Side-chain mutations in a minibinder against a Streptomyces MerR-family regulator

An aspartate at the end of a strand, offering both backbone and carboxylate for hydrogen bonding, marks the site considered here on a putative MerR-family transcriptional regulator from Streptomyces. All structures and binding outcomes below are computed predictions, not experimental measurements.

Target sequence: MTTVSAARHRAGGSPRGGTSRPGPDERIAQVVAEALGSARTVLDPDALPGLGTTRLPFGDGRFDAAMMLCNAPGVPDALSRLGELRRVTRGPVVVLATDPSRVRSFWLDRYAPEVLAVEARRHPPIADLTAVLGGSAEVRSVPVPLDCTDTFDEAYYGRPEKLLDPSARQAGSAWSFVDDRVREEFDTTLRRELRSGEWDERFGHLRRRPVYEGSLVIVRAVP

Starting 63-residue binder: MDLEIVGGSEYAQRYVAVRLFYRFKKGEISSEEVEKELEKLFKDSDKLYKYFRKKFEKIKKKK

Target residues are labelled as such; all others are the binder's. Initially, Glu4 and Val6 pair with the target backbone at Arg40, Val42 and Asp44, while Tyr11, Arg14 and Tyr15 on the first helix cover the target helix spanning Glu26 to Leu36. Each mutant is made from and compared with the template, the best design so far.

Per the model, Asp2 to Pro with Tyr11 to Arg probably impairs recognition of the target. Pro2 loses a hydrogen bond to target Met1. Tyr11 lies against target Pro24, Ile28, Ala29, Val32, Leu69 and Leu96, whereas arginine retains only Leu69 in a shifted pose. A charge plausibly suits this hydrophobic patch poorly.

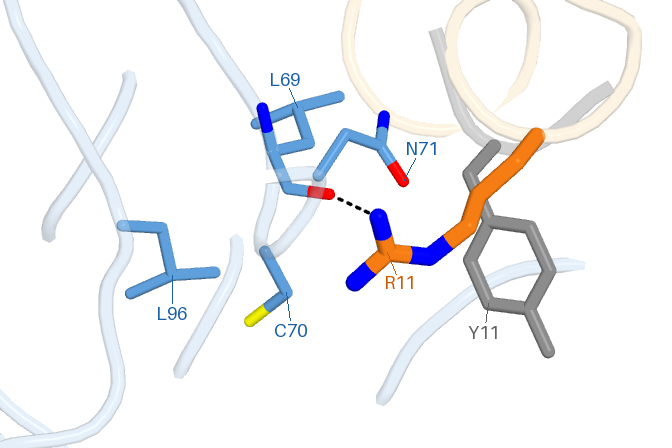
Tyr11 (gray) to Arg (orange) near target Leu69 and Leu96 (blue), with the old binder overlaid on the new pose. Only one of the repeated predictions is pictured each time, with dashes for its possible hydrogen bonds; a bond that most other predictions lack is treated as absent in the text.

Predicted affinity for Val6 to Ser with Arg23 to Tyr declines sharply from the template. No reliable pose emerges. Val6 rests on target Leu43, Phe58 and Phe63, an unlikely home for a hydroxyl, although replacing Arg23, which hydrogen-bonds to target Thr2, may also contribute.

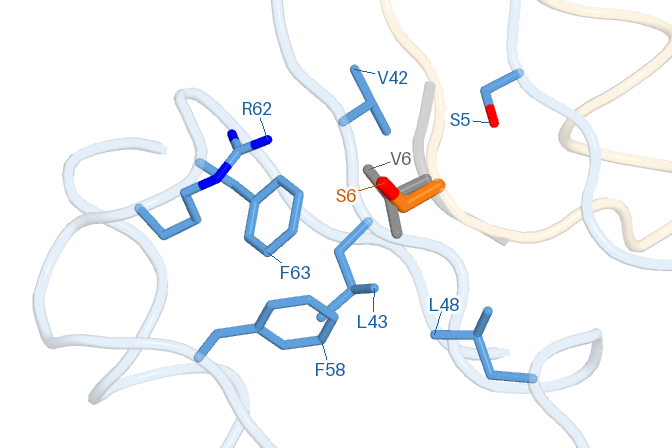
Val6 to Ser beside target Leu43, Phe58 and Phe63.

Under Asp2 to Glu, Glu4 to Leu, Glu10 to Thr and Tyr15 to Arg, the interface is expected to become much weaker. The binder cannot be placed with confidence. Leucine cannot reproduce the Glu4 salt bridge to target Arg62, and arginine may replace Tyr15 poorly against target Ala33, Leu36 and Val42.

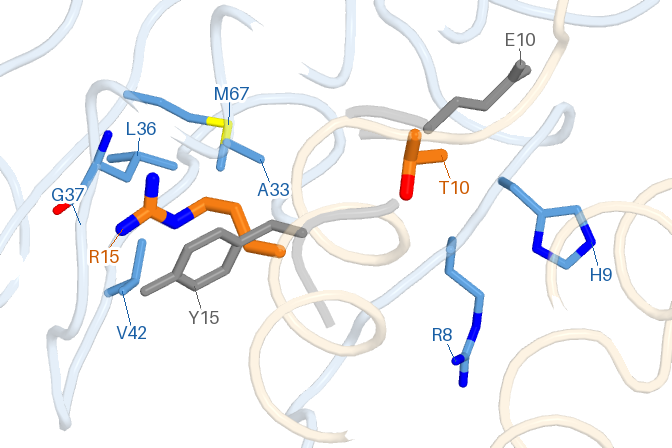
Tyr15 to Arg and Glu10 to Thr, overlaid on the template pose, with target Ala33, Leu36 and Val42.

Per the model, Lys47 to Met with Tyr51 to Asp probably impairs recognition severely. In the third helix, position 47 makes no lasting contact in either form. Tyr51 leans on target Glu26, whereas aspartate loses that contact and may be repelled. Tyr15 also loses target Ala39 and Val42.

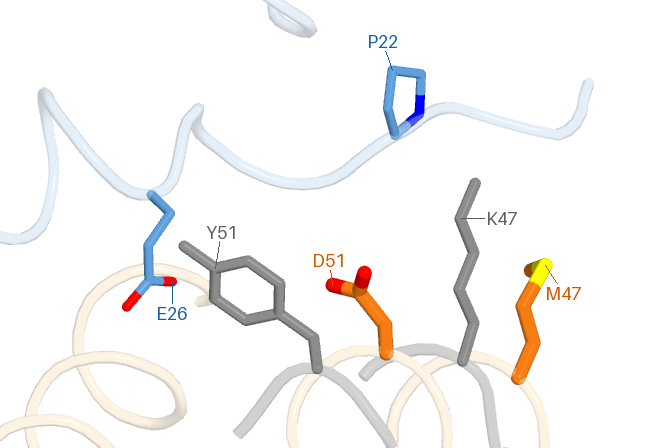
Tyr51 to Asp and Lys47 to Met with target Pro22 and Glu26.

For Arg23 to Lys with Glu33 to Arg, computed affinity falls far below that of the template. The original residues, on the first and second helices, contact target Thr2 and Met1, respectively. The mutant's placement is uncertain, so contacts do not explain the size of the loss.

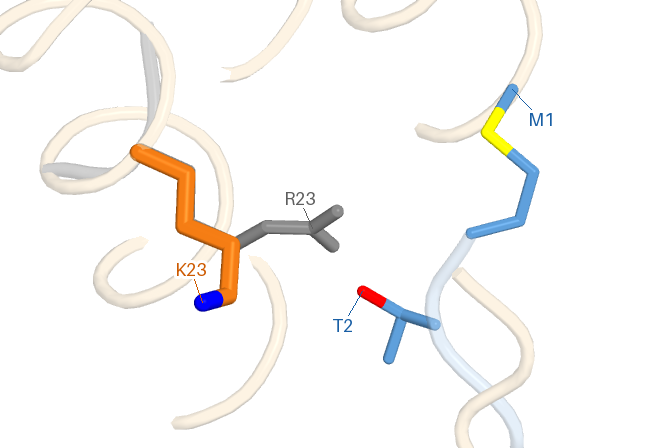
Arg23 to Lys, overlaid on the template pose, near target Met1 and Thr2.

Under Glu4 to Met, Gly8 to Tyr, Glu10 to Ser and Arg14 to Met, the modelled interface becomes far weaker. There is no dependable pose. The methionines cannot form the salt bridges to target Arg62 and Glu26, and tyrosine may crowd the loop where Gly8 bonds to the backbone of target Asp44 and Asp46.

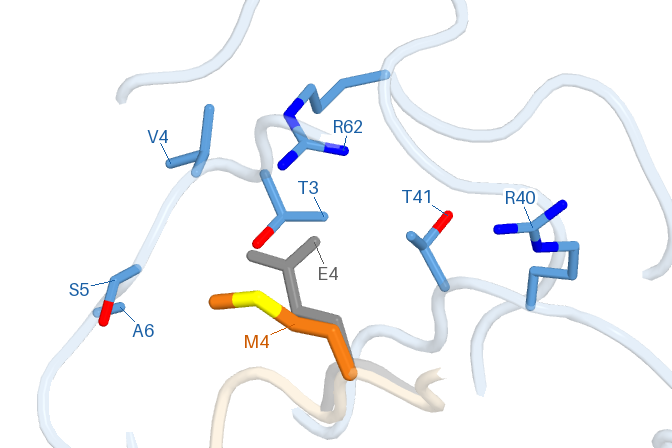
Glu4 to Met near target Arg40, Thr41 and Arg62.

Per the model, combining Ser9 to His, Ala12 to Arg, Arg19 to Leu and Glu33 to Tyr probably impairs recognition greatly. The binder shifts, His9 loses the serine's hydrogen bonds to target Asp44, and Tyr33 leaves target Met1. Arg12 gains a salt bridge to target Asp46 and Leu19 meets target Ala33 and Leu36, but these apparently do not compensate.

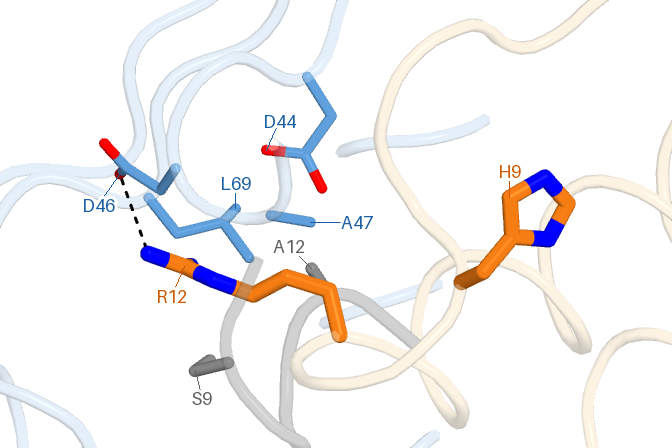
Ser9 to His and Ala12 to Arg near target Asp44 and Asp46, with the old binder overlaid on the new pose.

Predicted affinity for Glu4 to Gln with Ala12 to Leu drops steeply. No trustworthy pose results. Glutamine removes the charge facing target Arg62, and leucine may be too bulky where Ala12 sits against target Asp44.

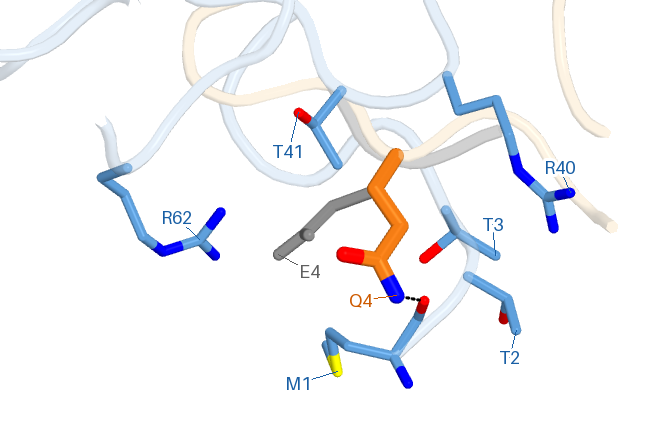
Glu4 to Gln beside target Thr41 and Arg62.

Under Glu4 to Asp, Gly8 to Gln, Tyr11 to Asn and Arg14 to His, the interface is predicted to weaken greatly. The pose is unresolved. Asparagine presumably covers little of the hydrophobic patch beneath Tyr11, while the shorter residues at 4 and 14 may not reach target Arg62 and Glu26.

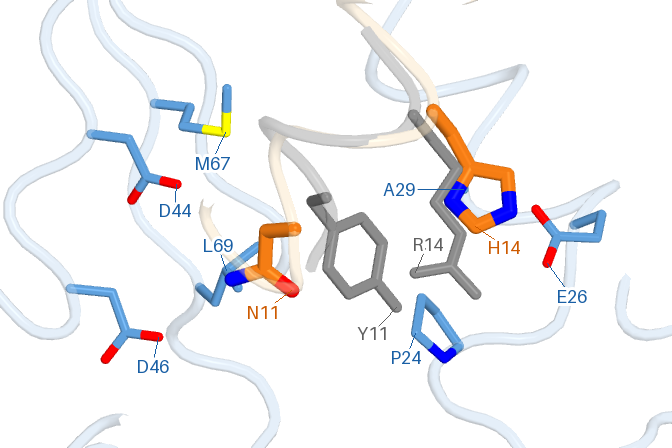
Tyr11 to Asn and Arg14 to His, overlaid on the template pose, near target Pro24, Glu26 and Ala29.

Per the model, Arg19 to Ala with Glu33 to Arg probably impairs recognition severely. Arg19 contacts target Ser38 and hydrogen-bonds to the backbone of target Ala39, whereas alanine only grazes target Ala33. Arg33 finds no steady partner and the binder moves, suggesting lost anchorage.

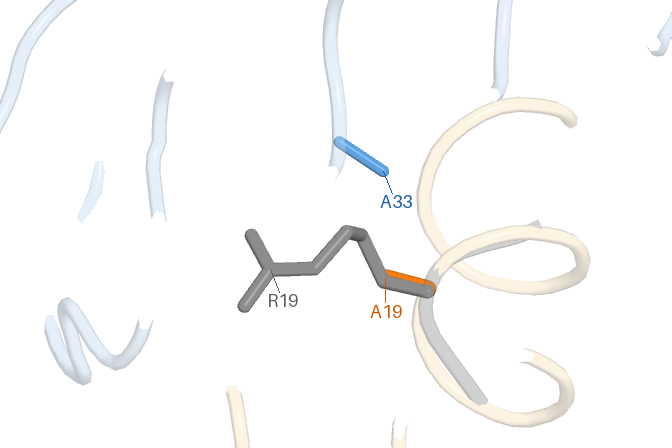
Arg19 to Ala near target Ala33, with the old binder overlaid on the new pose.

For the binder mutations Glu4 to Asp, Arg23 to Gln, Asp44 to Asn and Leu48 to Met, computed affinity declines sharply. The mutant has no well-defined placement. Positions 44 and 48 scarcely engage the template's interface, so disturbed bonds from Glu4 to target Arg62 or Arg23 to target Thr2 are likelier causes.

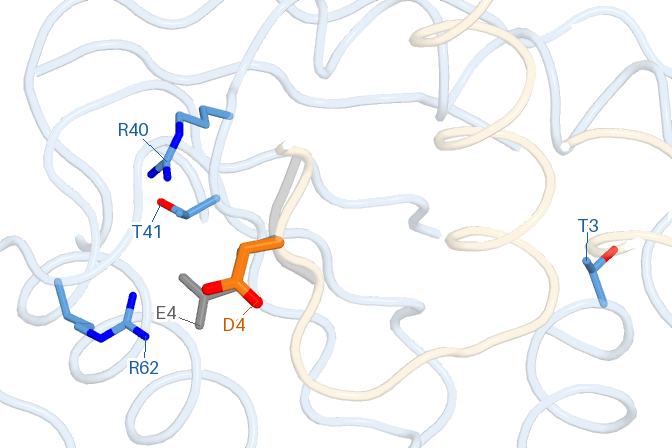
Glu4 to Asp near target Arg40 and Arg62.

Under Gly8 to Ser and Arg19 to His, the interface is expected to become much stronger. In a shifted pose, His19 lies against target Ala33, Leu36 and Ala39 and hydrogen-bonds to the backbone of target Gly37; a compact polar ring may suit this helix end. Ser8 gives up the glycine's backbone bonds, but Gly7 gains one to target Ala47. Neither mutation is tested alone, and both enter the template.

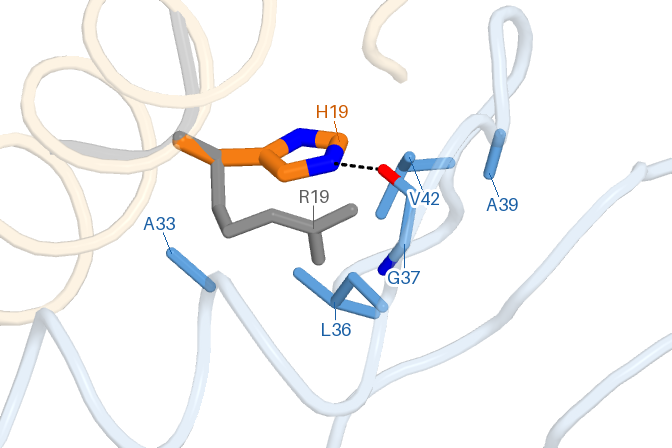
Arg19 to His near target Ala33, Leu36 and Gly37, with the old binder overlaid on the new pose.

Per the model, combining Val6 to Ser, Lys26 to Tyr, Ser45 to Ala and Leu48 to Tyr probably impairs recognition greatly. No reliable pose remains. Of the four, only Val6 has substantial contacts, again suggesting that target Leu43, Phe58 and Phe63 need a nonpolar partner.

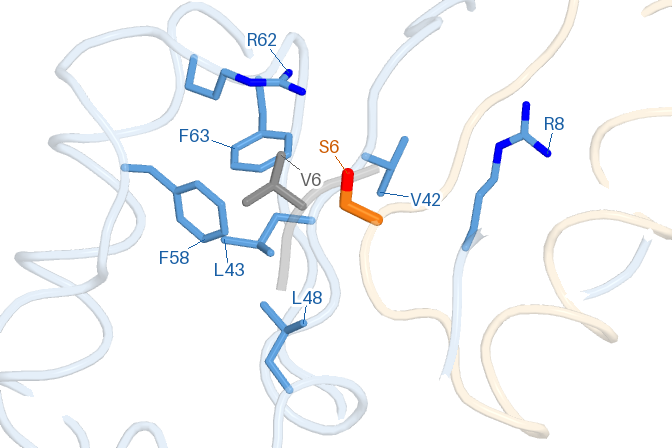
Val6 to Ser among target Leu43, Leu48, Phe58 and Phe63.

Predicted affinity for Leu3 to Ile with Glu28 to Tyr improves over the template. Both lie in loops. Ile3 only brushes target Arg40, where leucine packs more closely, and Tyr28 stays against target Ser38 without the glutamate's hydrogen bond. These contacts do not explain the gain. Both mutations are carried forward.

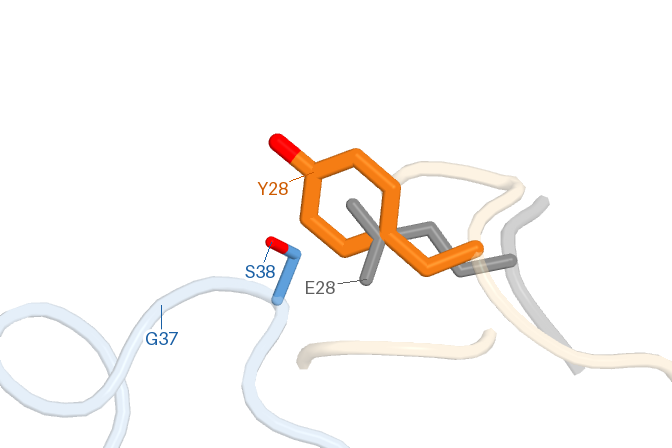
Glu28 to Tyr beside target Gly37 and Ser38.

Under Ser8 to Asp, Arg23 to Asp, Ile29 to Val and Glu33 to Pro, the modelled interface becomes far weaker. The binder's position is uncertain. Asp8 would bring like charge near target Asp44, while Pro33 removes the template's salt bridge to target Arg40 and may distort the second helix.

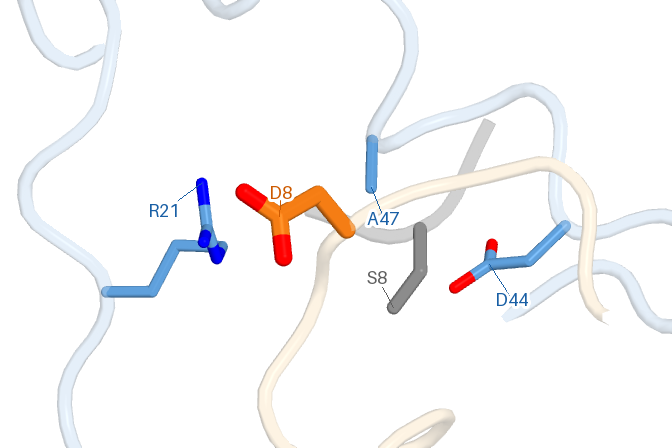
Ser8 to Asp near target Arg21, Asp44 and Ala47.

Per the model, Asp2 to Lys with His19 to Tyr probably impairs recognition. Tyr19 adds contacts, including target Val42 and the Ala39 backbone, but hydrogen bonds from Met1 to target Arg40 and Gly7 to target Ala47 disappear. The larger ring may unsettle other contacts, or Lys2 may be unfavorable beside target Arg40.

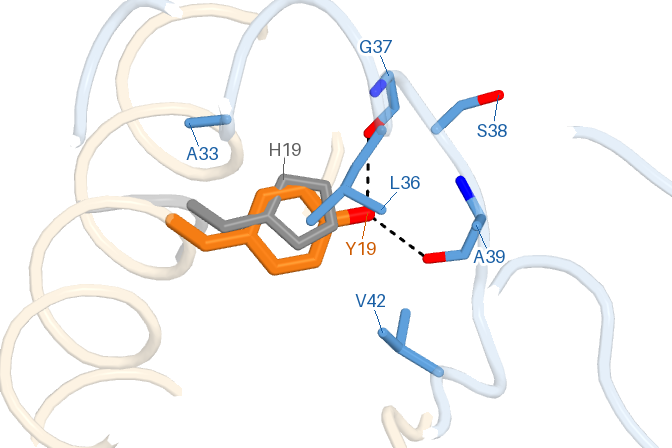
His19 to Tyr among target Ala33, Leu36, Ala39 and Val42.

For Met1 to Gly, Ala12 to Gly, Arg23 to Met and Phe52 to Tyr, computed affinity rises above that of the template. Tyr52 keeps the packing against target Glu26 and adds a hydrogen bond, as its hydroxyl allows, although Tyr51 lets go of that residue. Met23 retains target Ser38 but loses the bond to target Ala39. Contacts at 1 and 12 are unchanged, while Ser8 gains hydrogen bonds to target Asp44. No single mutation can be credited, and all four are kept.

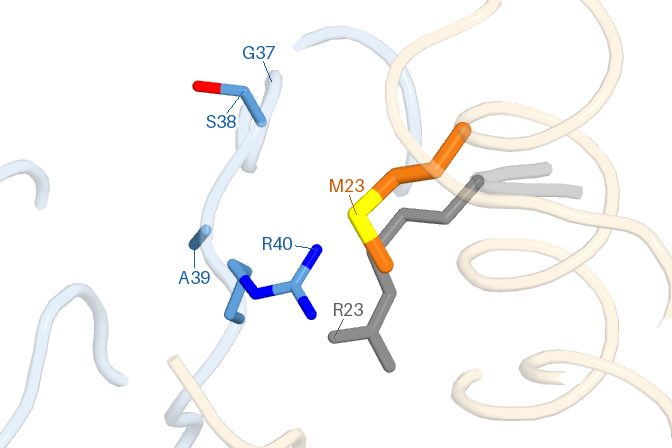
Arg23 to Met beside target Ser38 and Ala39.

This last mutant is the best design overall, with a confidently modelled interface and far better predicted binding than the start. It carries Met1 to Gly, Leu3 to Ile, Gly8 to Ser, Ala12 to Gly, Arg19 to His, Arg23 to Met, Glu28 to Tyr and Phe52 to Tyr.

Final sequence: GDIEIVGSSEYGQRYVAVHLFYMFKKGYISSEEVEKELEKLFKDSDKLYKYYRKKFEKIKKKK

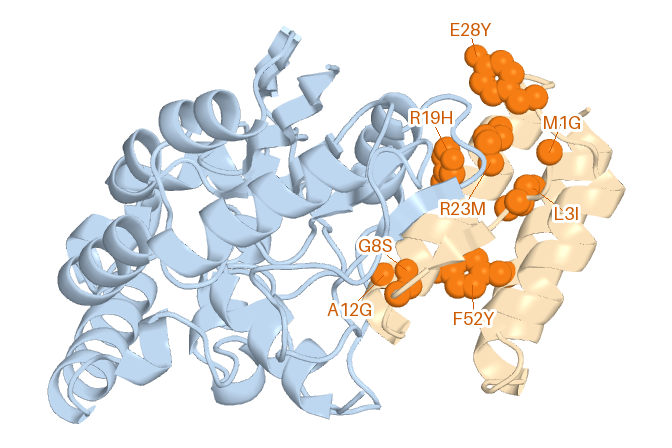
The final complex, with the target pale blue, the binder pale orange and side chains differing from the start as orange spheres.

The predictions favor a binder strand paired with target Arg40 to Asp44, with glutamate at 4 facing target Arg62 and nonpolar valine at 6 against target Leu43, Phe58 and Phe63. They favor small hydrogen-bonding residues at 8 and 9 for target Asp44 and Asp46, and little or no side chain at 12. On the first helix, tyrosines at 11 and 15 flank target Pro24, with Tyr15 covering the hydrophobic patch in the final pose, and histidine at 19 meets target Ala33 and Leu36. Met23 and Tyr28 rest on target Ser38, Glu33 pairs with target Arg40, and Tyr52 and Lys55 engage target Glu26.

The predictions disfavor mutants that replace Glu4 or Glu33, put serine at 6, add bulk at 12, exchange Tyr11 or Tyr15 for nonaromatic polar residues, enlarge His19 to tyrosine, or place aspartate near target Glu26 or Asp44. Because every mutant combines mutations, each positional preference remains an inference.